User: The target is the bovine cation-independent mannose-6-phosphate receptor (UniProt P08169).

Target segment: LLCGVSDGKQRFDLSALARHSELEQNWEAVDGSQREAEKKHFFINICHRVLQTGQARGCPEDAAVCAVDKNGSKNLGRFISSPTREKGNIQLSYSDGDECGGGQKIITNITLMCKPGDLESAPVLTTSRADGCFYEFEWRTAAACVL

Starting antibody Fv, with heavy (HC) and light (LC) chains each numbered sequentially: VH: QVQLVQSGAEVKKPGASVKVSCKAFGYTFTDYYLHWVRQAPGQGLEWVGWINPNSGGTNYAQKFKGRVTMTRDTSISTAYMELSRLRSDDTAVYYCARDEPYSYGFFDYWGQGTMVTVSS VL: DIQMTQSPSSVSASVGDRVTIACRASQSISSYLNWYQQRPGKAPQLLIYAASSLQSGVPSRFSGSGSGTDFTLTINSLQPEDFATYYCQQSYRIPYTFGGGTKLEIK

A model of the two together, with the target as the first chain:
């Protein structure tokens, strides 16, 4: 598996966003549309499983995205596919998450968009499908810019 | 009024299995993880694992993986821990304890403990 | 696994004394550190959670401090009921691990 993509002569490398050490922190997003007790927290890693620490300590071992709420934690997808180019952006598709009904497994897509000079950004939840089987995040970051 | 009530003491021979129960009162059973923690006589505390009563999902300390099974019956608000292939060093008091998934992982309520004695 | 080192292993003190118990983690655990009191023959009882937050019903003579790797439980003006064993516990990652305990004995 690669943590980057080449398209013609352009090269992209997302490795700067990966978190490998228990001394680092997962990337986070919150679905703030719910009441405080029902809030869903998302712990996200890039090209790597989430770190099982702090509020993410109960996350499934192989999750690359993990949702945590009052009812526990769920695997929202694994890093089992390399990033791809899509419409000028970079897409990570994390698949083979927990079962979500009807024999389906949860899939999470992260669209990474180049924003030169912006190293303080975070992923933002843009889609949470009602059946619980699909999630989408957008992330504007310098790490998504051509090398 | 939160209370966790455990089954009574057990005496077992090496190689046998034991199943300890923990019945919850005074709160919504499926909203909290239940953990098992043991304490050998005169020794400190050792985490065995947890169960999420809502999903049935479990996580075990590596030392017990393959010998411990945690289950629950939500209709009677009861969690179970079964430990197989018992040996003398499994002699301990086994506690169940409650933890909120979103909290700092602290055990605010504990069962009274179940003594399991393994002797030939 | 995160190892929790507790010191001292025992302390002898008198009613009215101030006692400090230390707990050190083998790696940073942020503030995911909890303290328990265990009286002989009883289950542990939560005293302090999140390093410094006092559990409901626990007397204010108990306090906790620290973050990262070094943590302290302080008991001001010991009372007869405080003679027990104290454990720290990290919840930063599984498996949860406990310190070896500090037995507080009457002098």
């Amino acid at each position: 598996l690669l943590c980057g993509v080449s398209d013609g002569k352009q090269r992209f490398d997302l490795s700067a966003l990966a978190r490998h050490s228990e001394l680092e922190q997962n990337w986070e997003a919150v679905d703030g549309s719910q009441r405080e007790a029902e809030k869903k927290h998302f712990f996200i890693n890039i090209c790597h499983r989430v770190l099982q620490t702090g509020q993410a300590r109960g996350c499934p071992e192989d999750a690359a995205v993990c949702a945590v709420d009052k009812n526990g934690s769920k695997n929202l997808g694994r890093f089992i596919s390399s990033p791809t180019r899509e419409k000028g952006n970079i897409q990570l598709s994390y698949s083979d998450g927990d079962e979500c009904g009807g024999g389906q497994k949860i899939i999470t897509n992260i669209t990474l968009m180049c924003k030169p000079g912006d190293l303080e950004s975070a992923p933002v939840l843009t889609t949470s499908r009602a059946d619980g089987c699909f999630y989408e995040f957008e992330w504007r970051t310098a790490a998504a810019c051509v090398l | 009024q939160v209370q966790l009530v455990q089954s009574g003491a057990e005496v077992k021979k090496p190689g046998a299995s034991v199943k300890v129960s923990c019945k919850a009162f005074g709160y919504t059973f499926t909203d909290y993880y239940l953990h098992w923690v043991r304490q050998a006589p005169g020794q400190g505390l050792e985490w065995v694992g947890w169960i999420n009563p809502n999903s049935g999902g479990t996580n075990y300390a590596q030392k017990f993986k393959g010998r411990v099974t945690m289950t629950r019956d939500t209709s009677i608000s009861t969690a179970y821990m079964e430990l197989s292939r018992l040996r003398s060093d499994d002699t301990a008091v086994y506690y169940c304890a409650r933890d909120e998934p979103y909290s700092y992982g602290f055990f605010d309520y504990w069962g009274q403990g179940t003594m399991v004695t393994v002797s030939s | 696994d995160i190892q929790m080192t507790q010191s001292p292993s025992s302390v002898s003190a008198s009613v009215g004394d101030r006692v400090t118990i230390a707990c050190r983690a083998s790696q940073s655990i942020s503030s995911y550190l909890n303290w328990y009191q265990q009286r002989p023959g009883k289950a542990p009882q939560l005293l302090i959670y999140a390093a410094s937050s006092l559990q409901s019903g626990v007397p204010s003579r108990f306090s906790g401090s620290g973050s990262g790797t070094d943590f302290t439980l302080t008991i001001n003006s010991l009372q007869p009921e405080d003679f027990a064993t104290y454990y720290c516990q990290q919840s930063y990652r599984i498996p949860y691990t406990f310190g070896g305990g500090t037995k507080l004995e009457i002098k």

Reply: All structures and outcomes here are computed predictions, untested by experiment.

User: What is the expected binding outcome of HC K65Q, HC P101W and LC S30R? HC P101, in CDR-H3, rests against target K70 and G72; the other two make no lasting contact.

Reply: Probably much diminished binding. No reliable pose emerges, so contacts cannot show which substitution is responsible.

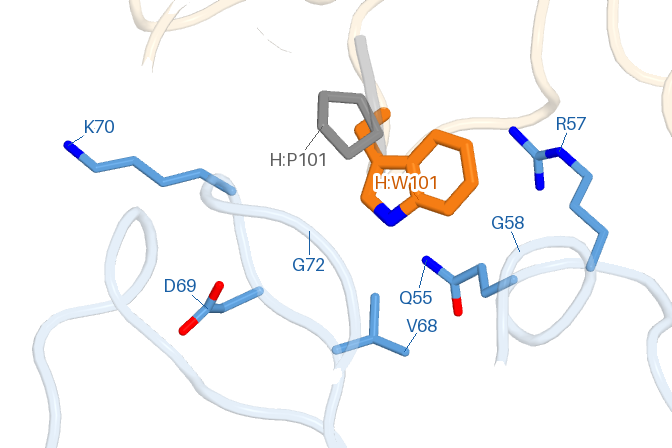
HC P101W near target V68, K70 and G72, with the old side chain gray, the new orange and target residues blue. Throughout, dashed lines are the polar contacts of just the one model drawn; only those that persist from model to model count as bonds in the text.

User: Would you expect HC G57Y, HC P101G and LC S91D to destabilise the complex? HC G57 has no regular partner, while LC S91 hydrogen-bonds through its backbone to target R57.

Reply: Yes, it is likely far less stable than the starting complex. The antibody's placement is uncertain, and the three effects cannot be separated.

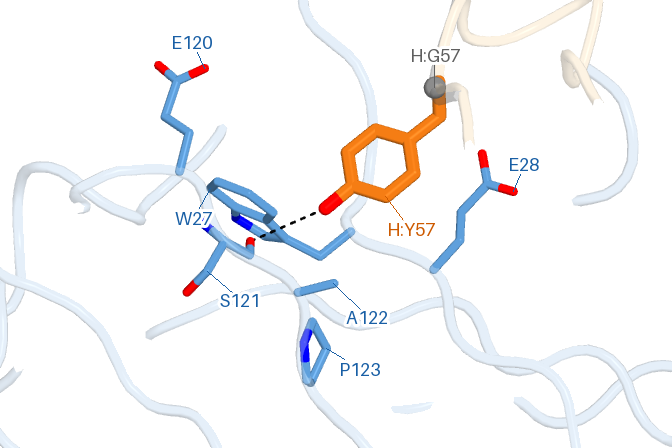
HC G57Y near target W27 and E28, with the old binder overlaid on the new pose.

User: Would HC P101G alone, removing the ring beside target K70 and G72, help engagement?

Reply: No, it should greatly hinder engagement, leaving no dependable pose. Glycine offers no side chain for packing and frees the backbone, so CDR-H3 may lose both contact and shape.

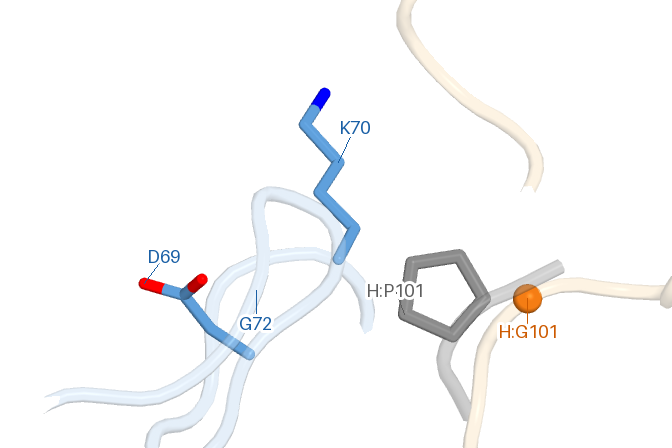
HC P101G beside target D69, K70 and G72.

User: Does HC P101G make the binder stickier when paired with LC S30Y, at a CDR-L1 position without stable contacts?

Reply: No, it is predicted to be far less sticky, with no settled pose. The glycine probably suffices to explain this.

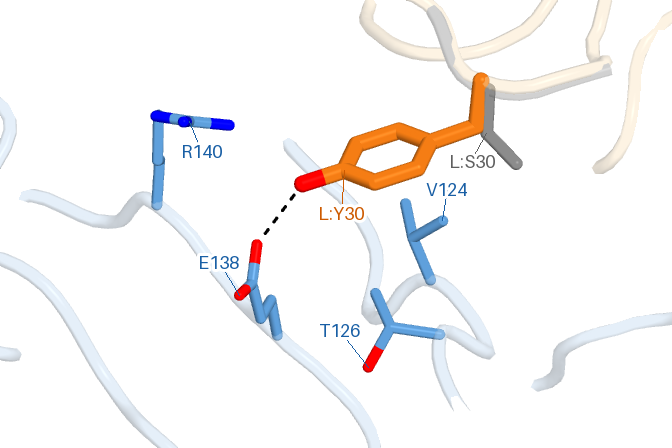
LC S30Y near target V124 and R140, with the old binder overlaid on the new pose.

User: Is LC S28V tolerated without loss of affinity? This CDR-L1 serine only grazes target L23.

Reply: Yes, predicted affinity is about unchanged. Valine packs against target L23, while HC Y102 trades target V68 and D69 for H41 and Q55. The added hydrophobic contact may be too small to matter, and the starting design stays.

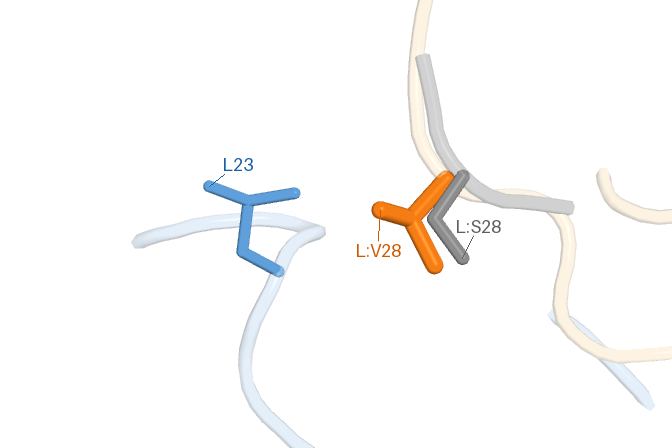
LC S28V beside target L23.

User: What outcome is expected from HC N59R, where the CDR-H2 asparagine makes no consistent contact?

Reply: Probably improved binding, making this the best design so far. Arginine hydrogen-bonds to the backbone of target G58 and C59, so its longer reach plausibly helps. HC Y102 also gains contacts with target H41, F43 and Q55, while leaving D69.

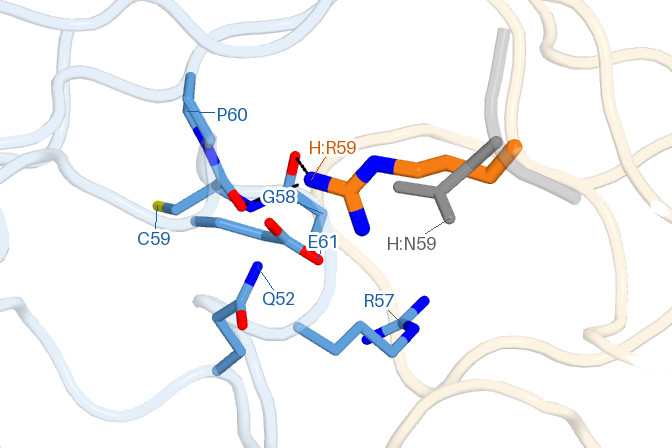
HC N59R near target G58 and C59.

User: On that new background, would HC G57Y, HC P101G and LC S91D destabilise the complex? HC G57 remains unengaged, HC P101 lies against target G72, and LC S91 only brushes target R57.

Reply: Yes, the complex is likely severely destabilised. No trustworthy pose appears, suggesting that HC R59 cannot offset this combination.

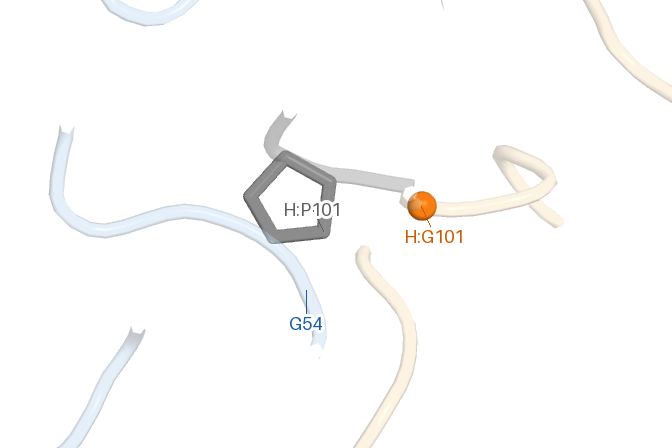
HC P101G near target G54, with the old binder overlaid on the new pose.

User: Would HC Y102L, HC S103L, HC Y104D and LC Y92H help engagement? HC Y102 contacts target H41, F43, Q55 and V68. The HC S103 backbone bonds to target Q55 and R57, which HC Y104 skims. LC Y92 contacts target E22, T53 and G54.

Reply: No, they should hinder it greatly, and the pose becomes unreliable. Losing two tyrosines that both pack and hydrogen-bond is a plausible cause, though no substitution is isolated.

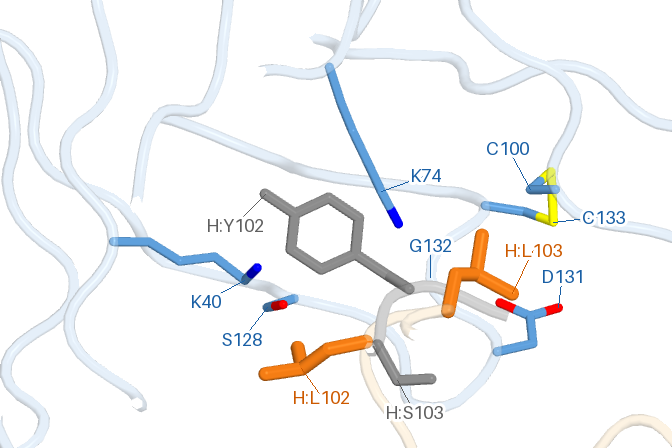
HC Y102L and S103L near target K40 and D131, with the old binder overlaid on the new pose.

User: Do HC R59N, HC P101G and LC I94W make the binder stickier? They replace the arginine bonded to target G58 and C59, the proline against target G72, and a CDR-L3 isoleucine grazing target R57.

Reply: No, this candidate is modelled as far less sticky, without a credible pose. It repeats the damaging glycine and removes a helpful arginine, so the tryptophan's own effect is unclear.

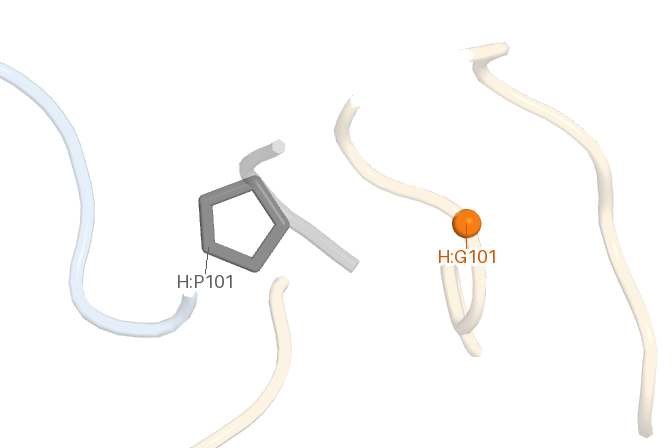
HC P101G, with the old binder overlaid on the new pose and no target residue close enough to draw.

User: Are HC R59N and HC P101G tolerated alongside LC S30R instead, replacing that unengaged serine?

Reply: No, predicted affinity falls sharply, and the contacts are again uncertain. Every candidate with HC G101 fares similarly, pointing to the glycine.

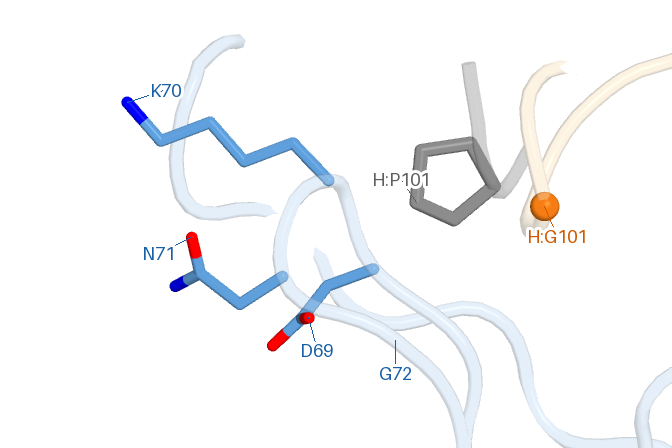
HC P101G near target K70, N71 and G72.

User: What is the expected outcome of HC R59N, D99E, E100D and P101W? HC R59 bonds to target G58 and C59, HC D99 and E100 lightly touch target R57, and HC P101 meets target G72.

Reply: Probably greatly improved binding, and all four carry forward into the best design so far. HC E99 forms a salt bridge with target R57, and HC W101 packs against target H41, V68, D69 and K70. HC N59 and D100 have no steady partners, but HC N52, N54 and S55 gain hydrogen bonds to the target backbone at K70 and N71. Packing on target G72 and F43 is lost.

Glutamate's extra reach and tryptophan's broad ring may work together. Since HC P101W also appears in the unsuccessful first candidate, its value seems to depend on the accompanying substitutions.

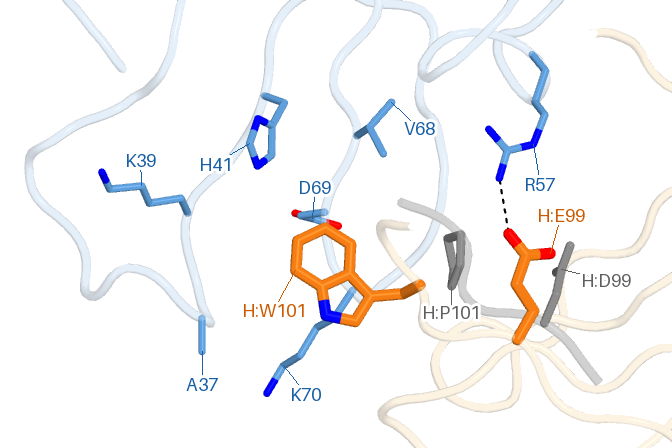
HC P101W and D99E with target H41, R57, V68, D69 and K70.

User: Would LC S28Y, A50K and Y92W destabilise this complex? LC S28 grazes target L23, LC A50 in CDR-L2 is unengaged, and LC Y92 contacts target E22, T53 and G54.

Reply: No, stability likely stays about the same, and they are not kept. LC Y28 packs against target E22 and L23 and bonds to E22, while LC K50 finds no partner. LC W92 retains target T53 and G54 but lacks the bond to E22, with which LC Q27 and R93 also lose contacts. Gains and losses may cancel.

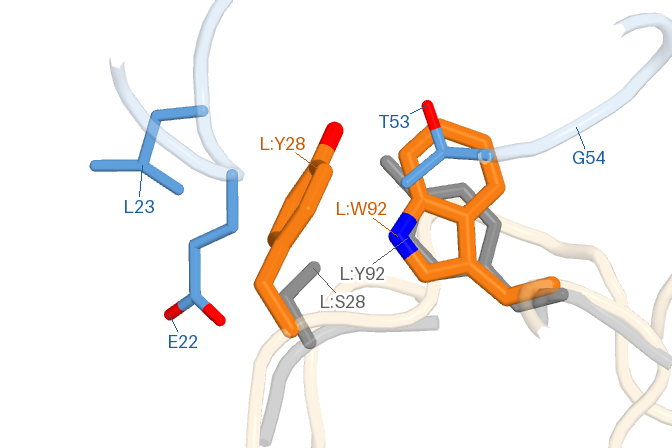
LC Y92W and S28Y with target E22, L23, T53 and G54.

User: Would HC D100P and LC S30R help engagement? Neither old residue holds a steady contact.

Reply: No, predicted engagement seems unaffected, so neither carries forward. HC P100 stays unengaged, LC R30 packs against and hydrogen-bonds to target Q25, and HC Y102 regains target F43. The contacts do not explain the absence of a gain.

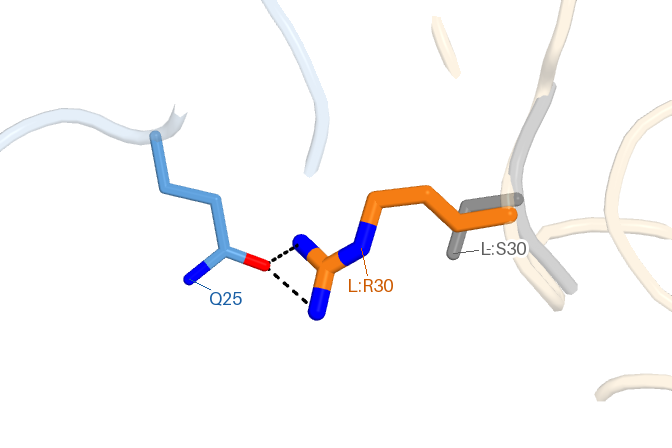
LC S30R beside target Q25.

User: Do HC L34M, LC S28Y and LC S30R make the binder stickier? HC L34, in CDR-H1, and LC S30 lack stable contacts, while LC S28 brushes target L23.

Reply: Yes, it is predicted to be slightly stickier, and all three are kept. LC Y28 lies against target E22 and L23, and LC R30 bonds to target Q25, although LC Q27 and R93 let go of target E22. HC M34 makes no lasting contact. Broader CDR-L1 coverage may help, but an indirect effect of methionine is also possible.

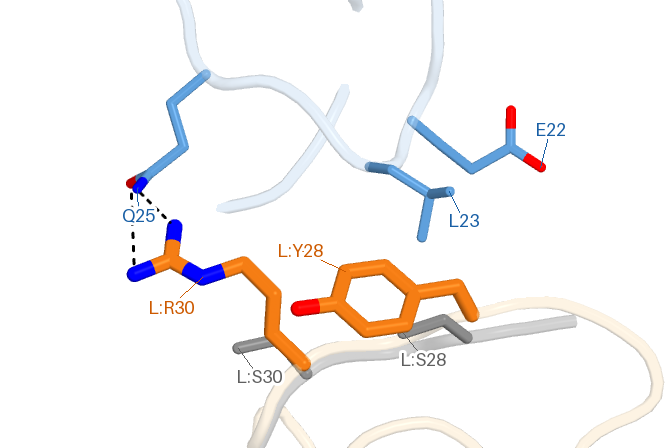
LC S28Y and S30R with target E22, L23 and Q25.

User: Which design is best overall?

Reply: The one carrying HC L34M, D99E, E100D and P101W with LC S28Y and S30R. It has a confidently modelled interface and is predicted to bind far better than the start.

Its sequence: VH: QVQLVQSGAEVKKPGASVKVSCKAFGYTFTDYYMHWVRQAPGQGLEWVGWINPNSGGTNYAQKFKGRVTMTRDTSISTAYMELSRLRSDDTAVYYCAREDWYSYGFFDYWGQGTMVTVSS VL: DIQMTQSPSSVSASVGDRVTIACRASQYIRSYLNWYQQRPGKAPQLLIYAASSLQSGVPSRFSGSGSGTDFTLTINSLQPEDFATYYCQQSYRIPYTFGGGTKLEIK

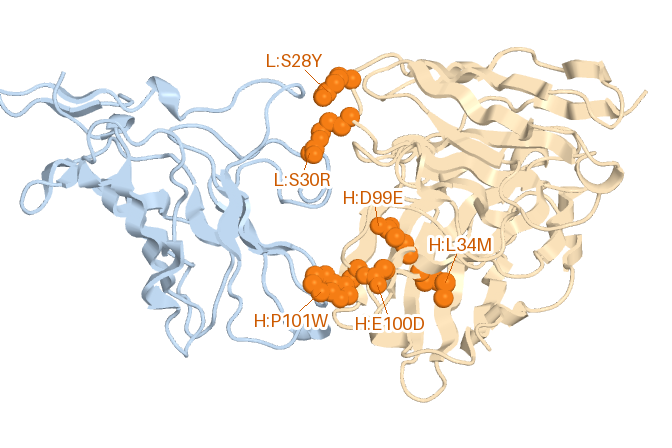
The final complex, with the target pale blue, the binder pale orange and substituted side chains as orange spheres.

User: What does this target want from a binder?

Reply: The predictions favor surrounding target R57 with glutamate at HC 99, tyrosine at LC 96, and backbone hydrogen bonds from HC S103 and LC S91. Alongside that glutamate, they favor tryptophan at HC 101 against target H41 and V68 to K70, though neither is tested alone. Tyrosines at HC 102, LC 32 and LC 92 cover target T53 to Q55, while small polar residues at HC 52, 54 and 55 bond to the target backbone at K70 and N71. Tyrosine at LC 28 with arginine at LC 30 offers at most a slight gain.

The predictions disfavor glycine at HC 101, as well as the joint replacement tried at HC 102 to 104 and LC 92.